The starting design is a 64-residue, three-helix minibinder set against a bacterial protein of the DNA polymerase beta superfamily, possibly a single domain of it.

Target: DTDIMDFAGWDADKAVYQMSKSNPQVLEWTNSPIIYRPNAHLVALAEKMYNPIPVMHHYRSMAKGNFREYLQGDEVWYKKYLYVIRPIMAAQFTAKFGTPAPVSFSQLRDAVEPAKITAAVDALLEIKMRTGEKKLHPRVPILNEWIEEQLEILETIP

Starting design: SEEEIAEAGEELMEEMEENPMTPDEADKAMGEFMDAFDEDDEEEELLFQTFDFMIILFAALQNQ

This is the structural model for those sequences.
């Protein structure tokens, strides 16, 4: 067998397959040219004890904290929108499907992004890609409004 | 760098396993991890891969 991954004594292919049944991100990990390779002990623990409810709560908490800290001013770092929107979408995915959210933002958007913000998110990503730097830009009201709505909704989920 | 992100992420995850944290403490630690590497746009995918796994691991540790 291969040395690519070694989880709890399984060969790499078997371990990857078993993890993918519980964690869709494992399939994305093996297909990426840059791969995070978690410690096998930690992977086994995460797989055995996976629980989508606290996962969703952690994503919600991270989004809320970042929104309060970085996105309240008239000018904001557009990178910080990703640090809020992505966790919100990951929380939505986790709540809806009960399985880990895809790491790919494109796939995450395909799964849960509402049409009303698609153009704003596309524009955000284009500006971020072009500048490539941490620059302040005018906040994007439709995104801030959507974020507030989603955080409120996510807080109602037990 | 990629190695720095992966090493720092693994160190934090091992520390949390050895020294359990409250949910608020875990969220703060994960936020500090994200902030430490948020200027490296070229490694953003790896950063989020690590971050997403941290979220899953911390939730698993809390699932007593």
């Amino acid at each position: 067998d291969t040395d690519i991954m070694d989880f709890a004594g399984w060969d790499a292919d078997k371990a990857v397959y078993q993890m993918s049944k519980s964690n869709p991100q494992v399939l994305e990990w093996t297909n990426s040219p840059i791969i995070y390779r978690p410690n096998a002990h930690l992977v086994a623990l995460a797989e055995k004890m996976y629980n989508p409810i606290p996962v969703m709560h952690h994503y919600r908490s991270m989004a809320k904290g970042n929104f309060r800290e970085y996105l309240q001013g008239d000018e904001v770092w557009y990178k910080k929108y990703l640090y809020v929107i992505r966790p919100i979408m990951a929380a939505q995915f986790t709540a809806k499907f009960g399985t880990p959210a895809p790491v790919s933002f494109s796939q995450l958007r395909d799964a849960v992004e509402p049409a009303k913000i698609t153009a704003a998110v596309d524009a955000l990503l284009e500006i971020k890609m072009r500048t490539g730097e941490k620059k302040l830009h005018p906040r994007v009201p439709i995104l801030n409004e959507w974020i507030e709505e989603q955080l409120e909704i996510l807080e109602t989920i037990p | 760098s990629e190695e720095e992100i992966a090493e720092a992420g693994e160190e934090l995850m091992e520390e949390m396993e050895e020294n359990p944290m409250t949910p608020d403490e875990a969220d703060k630690a994960m936020g500090e991890f994200m902030d430490a590497f948020d200027e490296d746009d070229e490694e953003e995918e790896l950063l989020f891969q690590t971050f997403d796994f941290m979220i899953i691991l911390f939730a698993a540790l809390q699932n007593q």

The binder's third helix supplies most of the interface, laying F48, F51, F53, I55, I56 and L57 on a largely nonpolar target surface. An acidic stretch from binder D35 to E44 faces the target's K79, K80, K128 and K134. All structures and binding outcomes here are computed, and none has been measured. Mutations are always in the binder, and each candidate is built from and compared with the best so far, the working design.

What follows from D40->S + E44->L + F48->V? D40 grazes target K79, E44 forms a salt bridge with target K128, and F48 rests on target Y83 and R86.

Result: Predicted affinity decreases sharply, and no reliable pose emerges. Two negative charges and an aromatic ring go at once, so their effects cannot be separated.

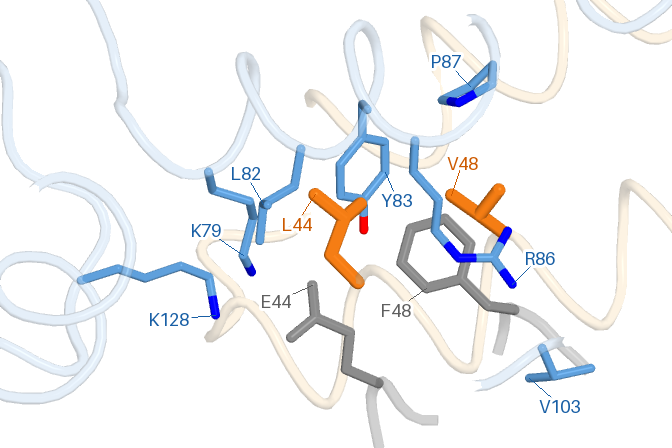
E44->L + F48->V, overlaid on the earlier pose near target Y83, R86 and K128, with old side chains gray, new ones orange and target residues blue. Each close-up shows one of several predicted models, with close polar atoms joined by dashes; the discussion ignores those that don't recur across predictions.

How does A60->N fare? This third-helix alanine sits against target M49.

Result: The candidate is far inferior by the score and has no dependable placement. Asparagine is probably too large or too polar for this spot.

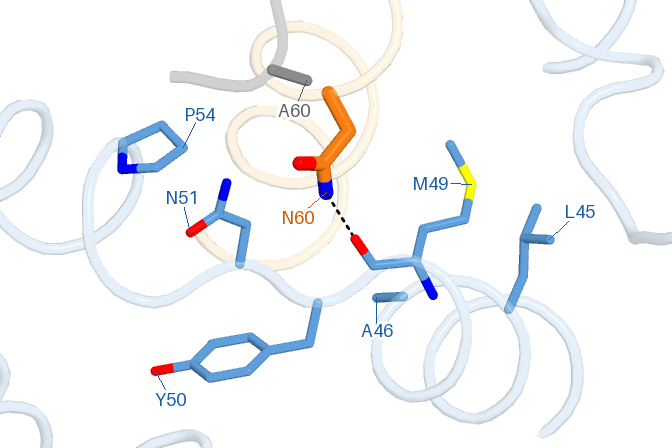
A60->N beside target M49 and Y50.

What does E39->L do? The loop glutamate forms a salt bridge with target K134.

Result: Predicted affinity decreases greatly, leaving the pose uncertain. Leucine cannot pair with lysine, which suggests that this charge helps position the loop.

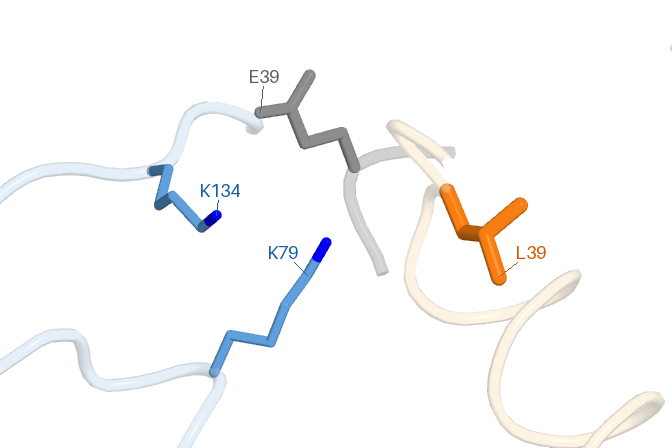
E39->L, overlaid on the earlier pose near target K79 and K134.

What about E10->N + E44->P? E10, in the first helix, brushes target N39, while E44 pairs with target K128.

Result: The score is essentially unchanged, and the starting design stays. N10 hydrogen-bonds to and lies against target Y36. P44 makes no lasting contact, and binder D41 loses its salt bridge to target K79. Gains may offset losses, but the E44 bridge appears dispensable in this combination.

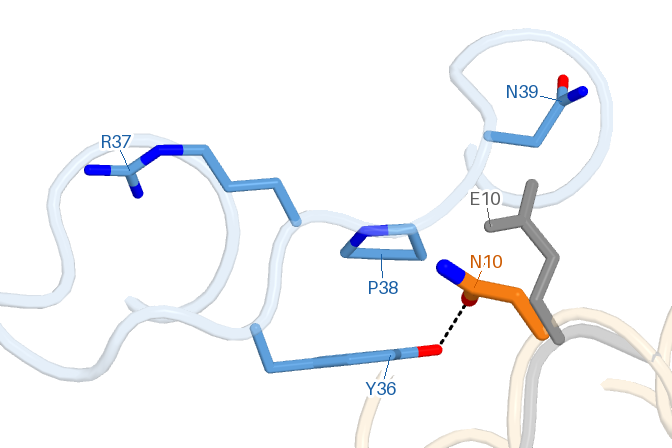
E10->N near target Y36 and N39.

How does E39->I + F53->Y compare? E39 pairs with target K134, and F53 nestles among target P38, L42, V43 and A46.

Result: A large decrease in predicted affinity comes with no settled pose. Losing the charge at 39 may suffice, as with leucine, though a hydroxyl could also be unwelcome among F53's nonpolar neighbours.

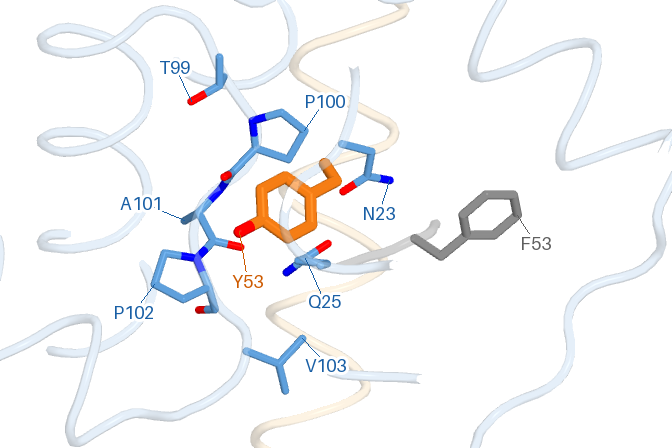
F53->Y, overlaid on the earlier pose with target P100, P102 and V103.

What happens with Q62->M? Near the end of the third helix, Q62 hydrogen-bonds to target H58.

Result: By the score this is much inferior, and the binder cannot be placed reliably. Methionine is a poor hydrogen-bond partner, so the histidine likely prefers a polar neighbour.

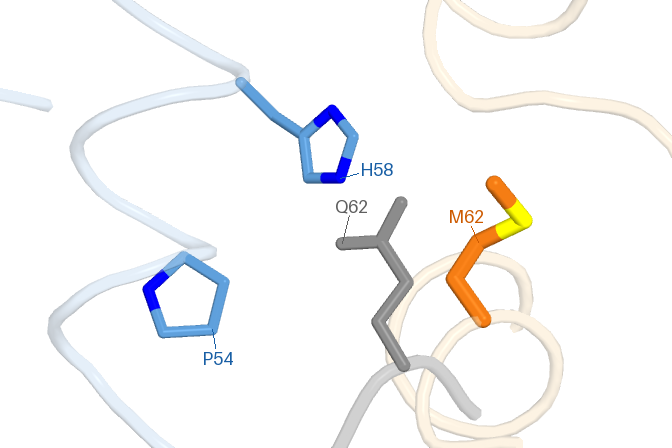
Q62->M, overlaid on the earlier pose near target P54 and H58.

What is the effect of E17->Y? In the first helix, E17 hydrogen-bonds to target H41 and touches target L42.

Result: Predicted affinity increases, and this becomes the working design. Y17 lies across target H41, L42 and L45, while binder L46 and I56 gain contacts with target I35 and W29, respectively. A ring plausibly covers the leucine patch better than a carboxylate does.

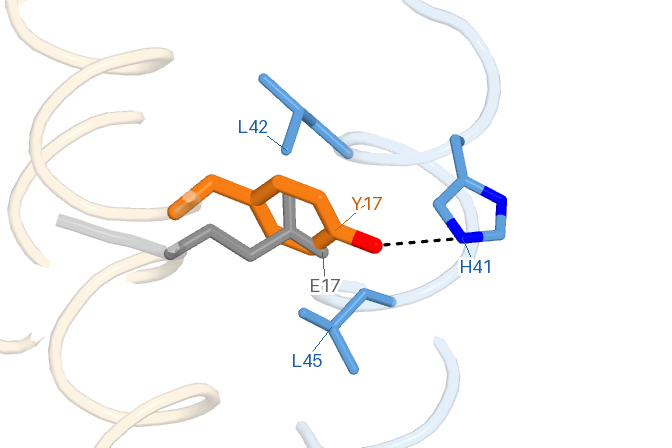
E17->Y with target H41, L42 and L45.

How does E44->K turn out? E44 still forms its salt bridge with target K128.

Result: Predicted affinity decreases steeply, with no trustworthy pose. Since a candidate with neutral proline here held level, repulsion from the target's lysines is a likelier cause than the missing bridge alone.

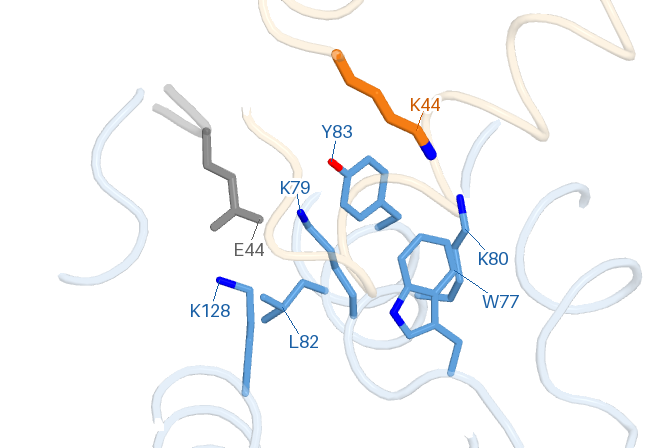
E44->K, overlaid on the earlier pose near target K79, K80 and K128.

What comes of E45->Q + A60->E? E45 lightly touches target V103, and A60 meets target M49.

Result: The pair is far inferior by the score and yields no convincing pose. A larger polar residue at 60 is again suspect, although E45->Q may contribute.

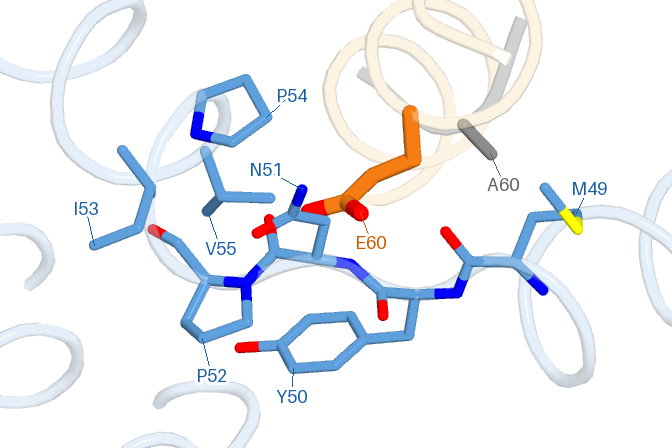
A60->E, overlaid on the earlier pose near target M49, Y50 and N51.

What about I56->V + A60->Q? I56 contacts target W29, Y50 and P100, with A60 nearby on target M49.

Result: Predicted affinity decreases by a wide margin. V56 keeps no stable contact, Q60 only skims target Y50, and binder F53 loses target A46. Shrinking one side chain while enlarging the other probably unseats the helix.

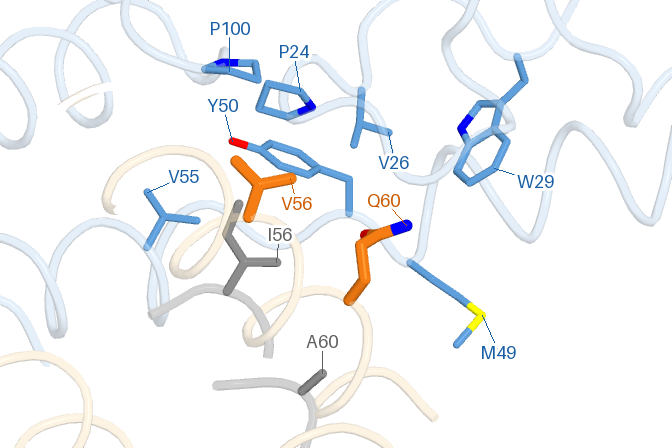
I56->V + A60->Q near target W29, M49, Y50 and P100.

How does Y17->Q + M30->P fare? Y17 covers target H41, L42 and L45, and M30, in the second helix, grazes target M62.

Result: The candidate is greatly inferior by the score, its pose unresolved. Removing the ring and putting proline inside a helix could each be responsible.

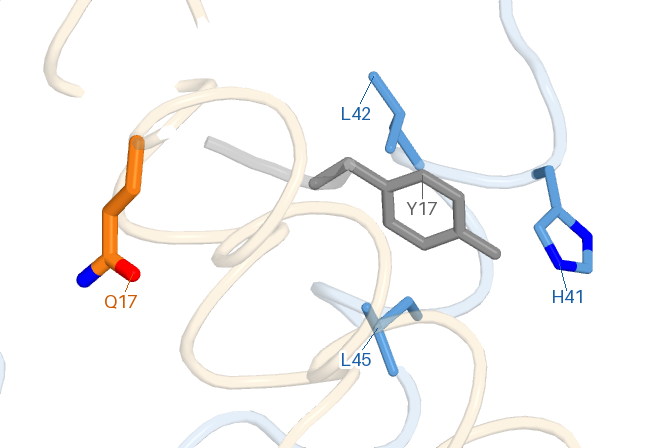
Y17->Q, overlaid on the earlier pose with target H41, L42 and L45.

What follows from D35->Y + D52->G? D35 hydrogen-bonds to target Y70 and pairs with target K80, though it lies near the like-charged target E69. D52 hydrogen-bonds to target Y59 and pairs with target R86.

Result: Predicted affinity decreases heavily, and no firm pose is found. Any relief of repulsion is presumably outweighed by losing both sets of polar contacts, and glycine may also loosen the helix.

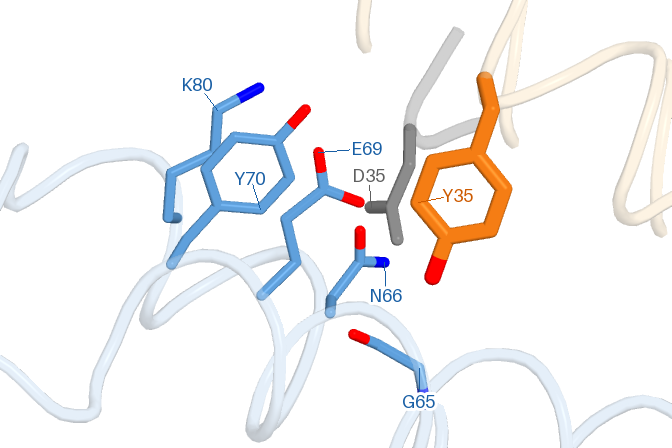
D35->Y near target E69, Y70 and K80.

What does L57->K do? This third-helix leucine rests on target L42.

Result: It is far inferior by the score. K57 only brushes target D13, and binder Y17 loses all three of its partners. A charge in this nonpolar patch seems to push the binder into a different arrangement.

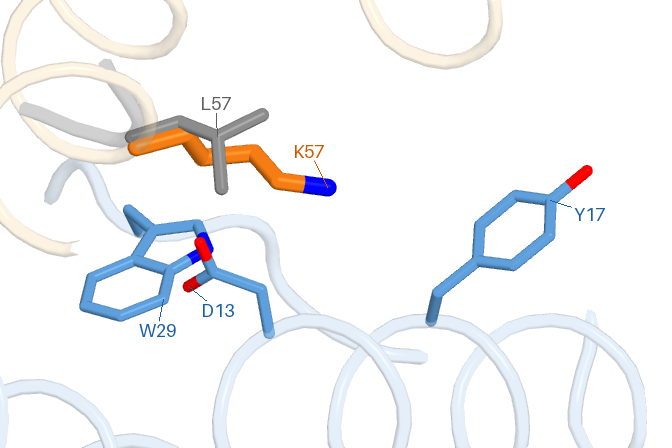
L57->K near target D13, Y17 and W29, with the old binder overlaid on the new pose.

How does E44->W + E45->L compare? E44 pairs with target K128, and E45 has slight contact with target V103.

Result: A large decrease in predicted affinity leaves the placement unclear. Two nonpolar residues may suit the nearby basic surface poorly, but neither mutation is tested alone.

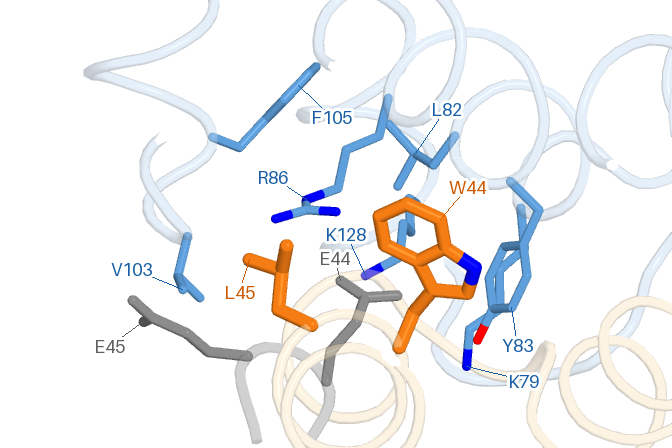
E44->W + E45->L, overlaid on the earlier pose near target K79, V103 and K128.

What happens with F48->W + N63->S? F48 lies on target Y83 and R86, while N63 now only grazes target M49 and N51.

Result: The candidate is superior by the score, and both mutations join the working design. W48 keeps the old partners and reaches target P87, while S63 lightly touches target M49, N51 and P54. Binder D27 loses its hydrogen bond to target H58. The broader ring is a plausible source of the gain, though its share is not isolated.

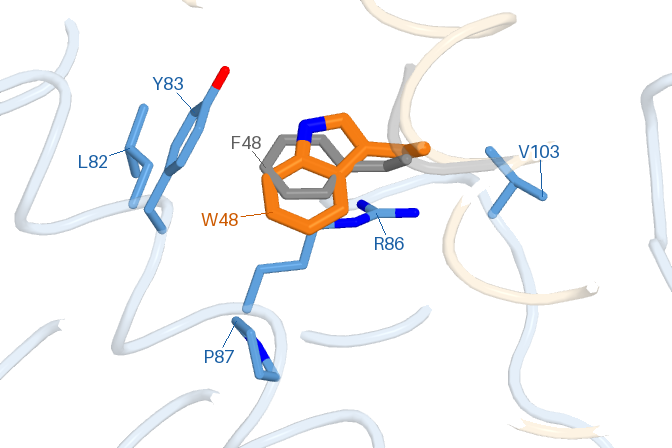
F48->W with target Y83, R86 and P87.

What comes of A6->M + E10->D + Q62->E? A6 has no lasting target contact, E10 now hydrogen-bonds to target N39, and Q62 only skims target H58.

Result: Predicted affinity increases, and all three are carried forward. M6 and D10 both lie against target Y36, with D10 also hydrogen-bonding to it. E62 and binder D27 each hydrogen-bond to target H58, and binder E44 adds a salt bridge to target K79. Closer engagement of the target's Y36 and H58 may explain the gain, but no single mutation can be credited.

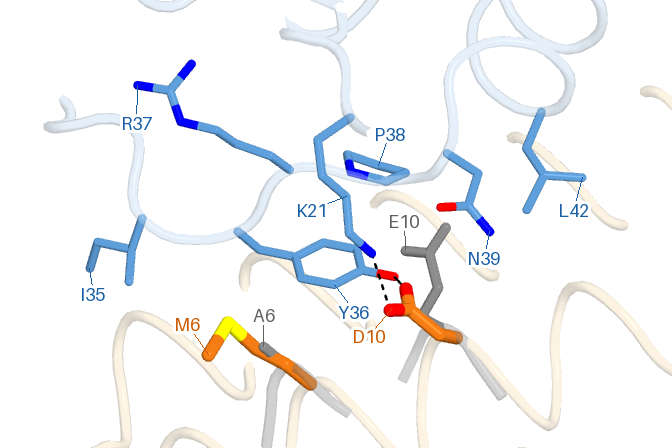
A6->M + E10->D near target Y36 and N39.

What is the effect of D27->E? In the second helix, D27 hydrogen-bonds to target H58 and S61 and touches target M62.

Result: Predicted affinity stays about level, so the working design keeps D27. E27 makes the same contacts, suggesting that either acid can reach these partners.

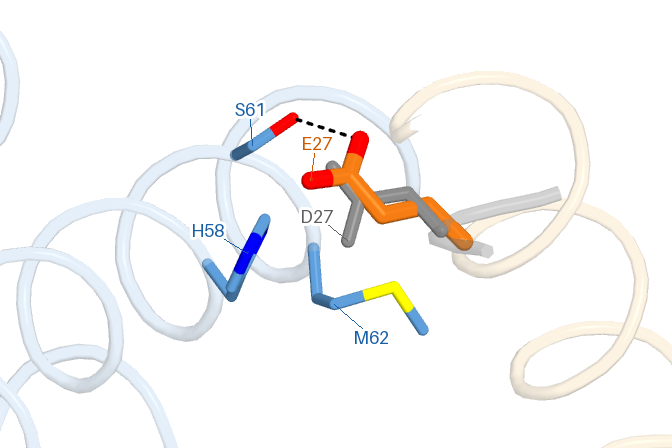
D27->E with target H58, S61 and M62.

The best design carries A6->M + E10->D + E17->Y + F48->W + Q62->E + N63->S. It is far superior to the start by the score, and its modelled interface is confident.

Final design: SEEEIMEAGDELMEEMYENPMTPDEADKAMGEFMDAFDEDDEEEELLWQTFDFMIILFAALESQ

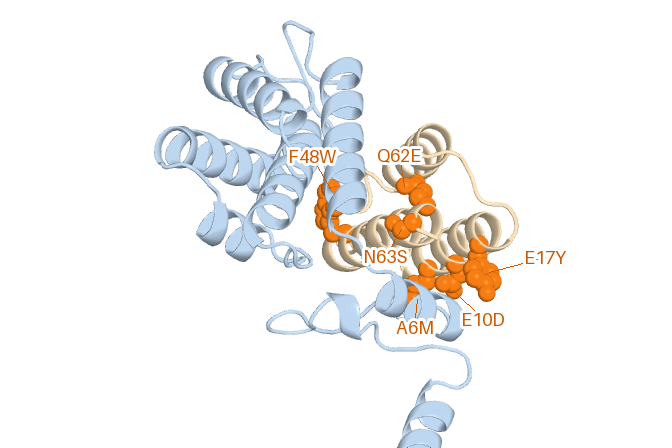
The whole final complex, with the target pale blue, the binder pale orange and the side chains that differ from the start as orange spheres.

The predictions favor a nonpolar third-helix face, with binder F53, I56 and L57 on the target surface around L42, A46 and Y50, and a small alanine at 60 against target M49. They favor aromatic rings at binder 17, over target H41, L42 and L45, and at 48, over target Y83, R86 and P87. The favored design also sets binder M6 and D10 against target Y36.

Around this packing, the predictions favor hydrogen-bonding side chains at binder 27 and 62 for target H58, and an acid at 39 for target K134. Acids at 35 and 52 also look worth keeping for target K80 and R86, though they are only changed together. The predictions disfavor lysine at 44 or 57, larger polar residues at 60, and nonpolar replacements at 39 or 62.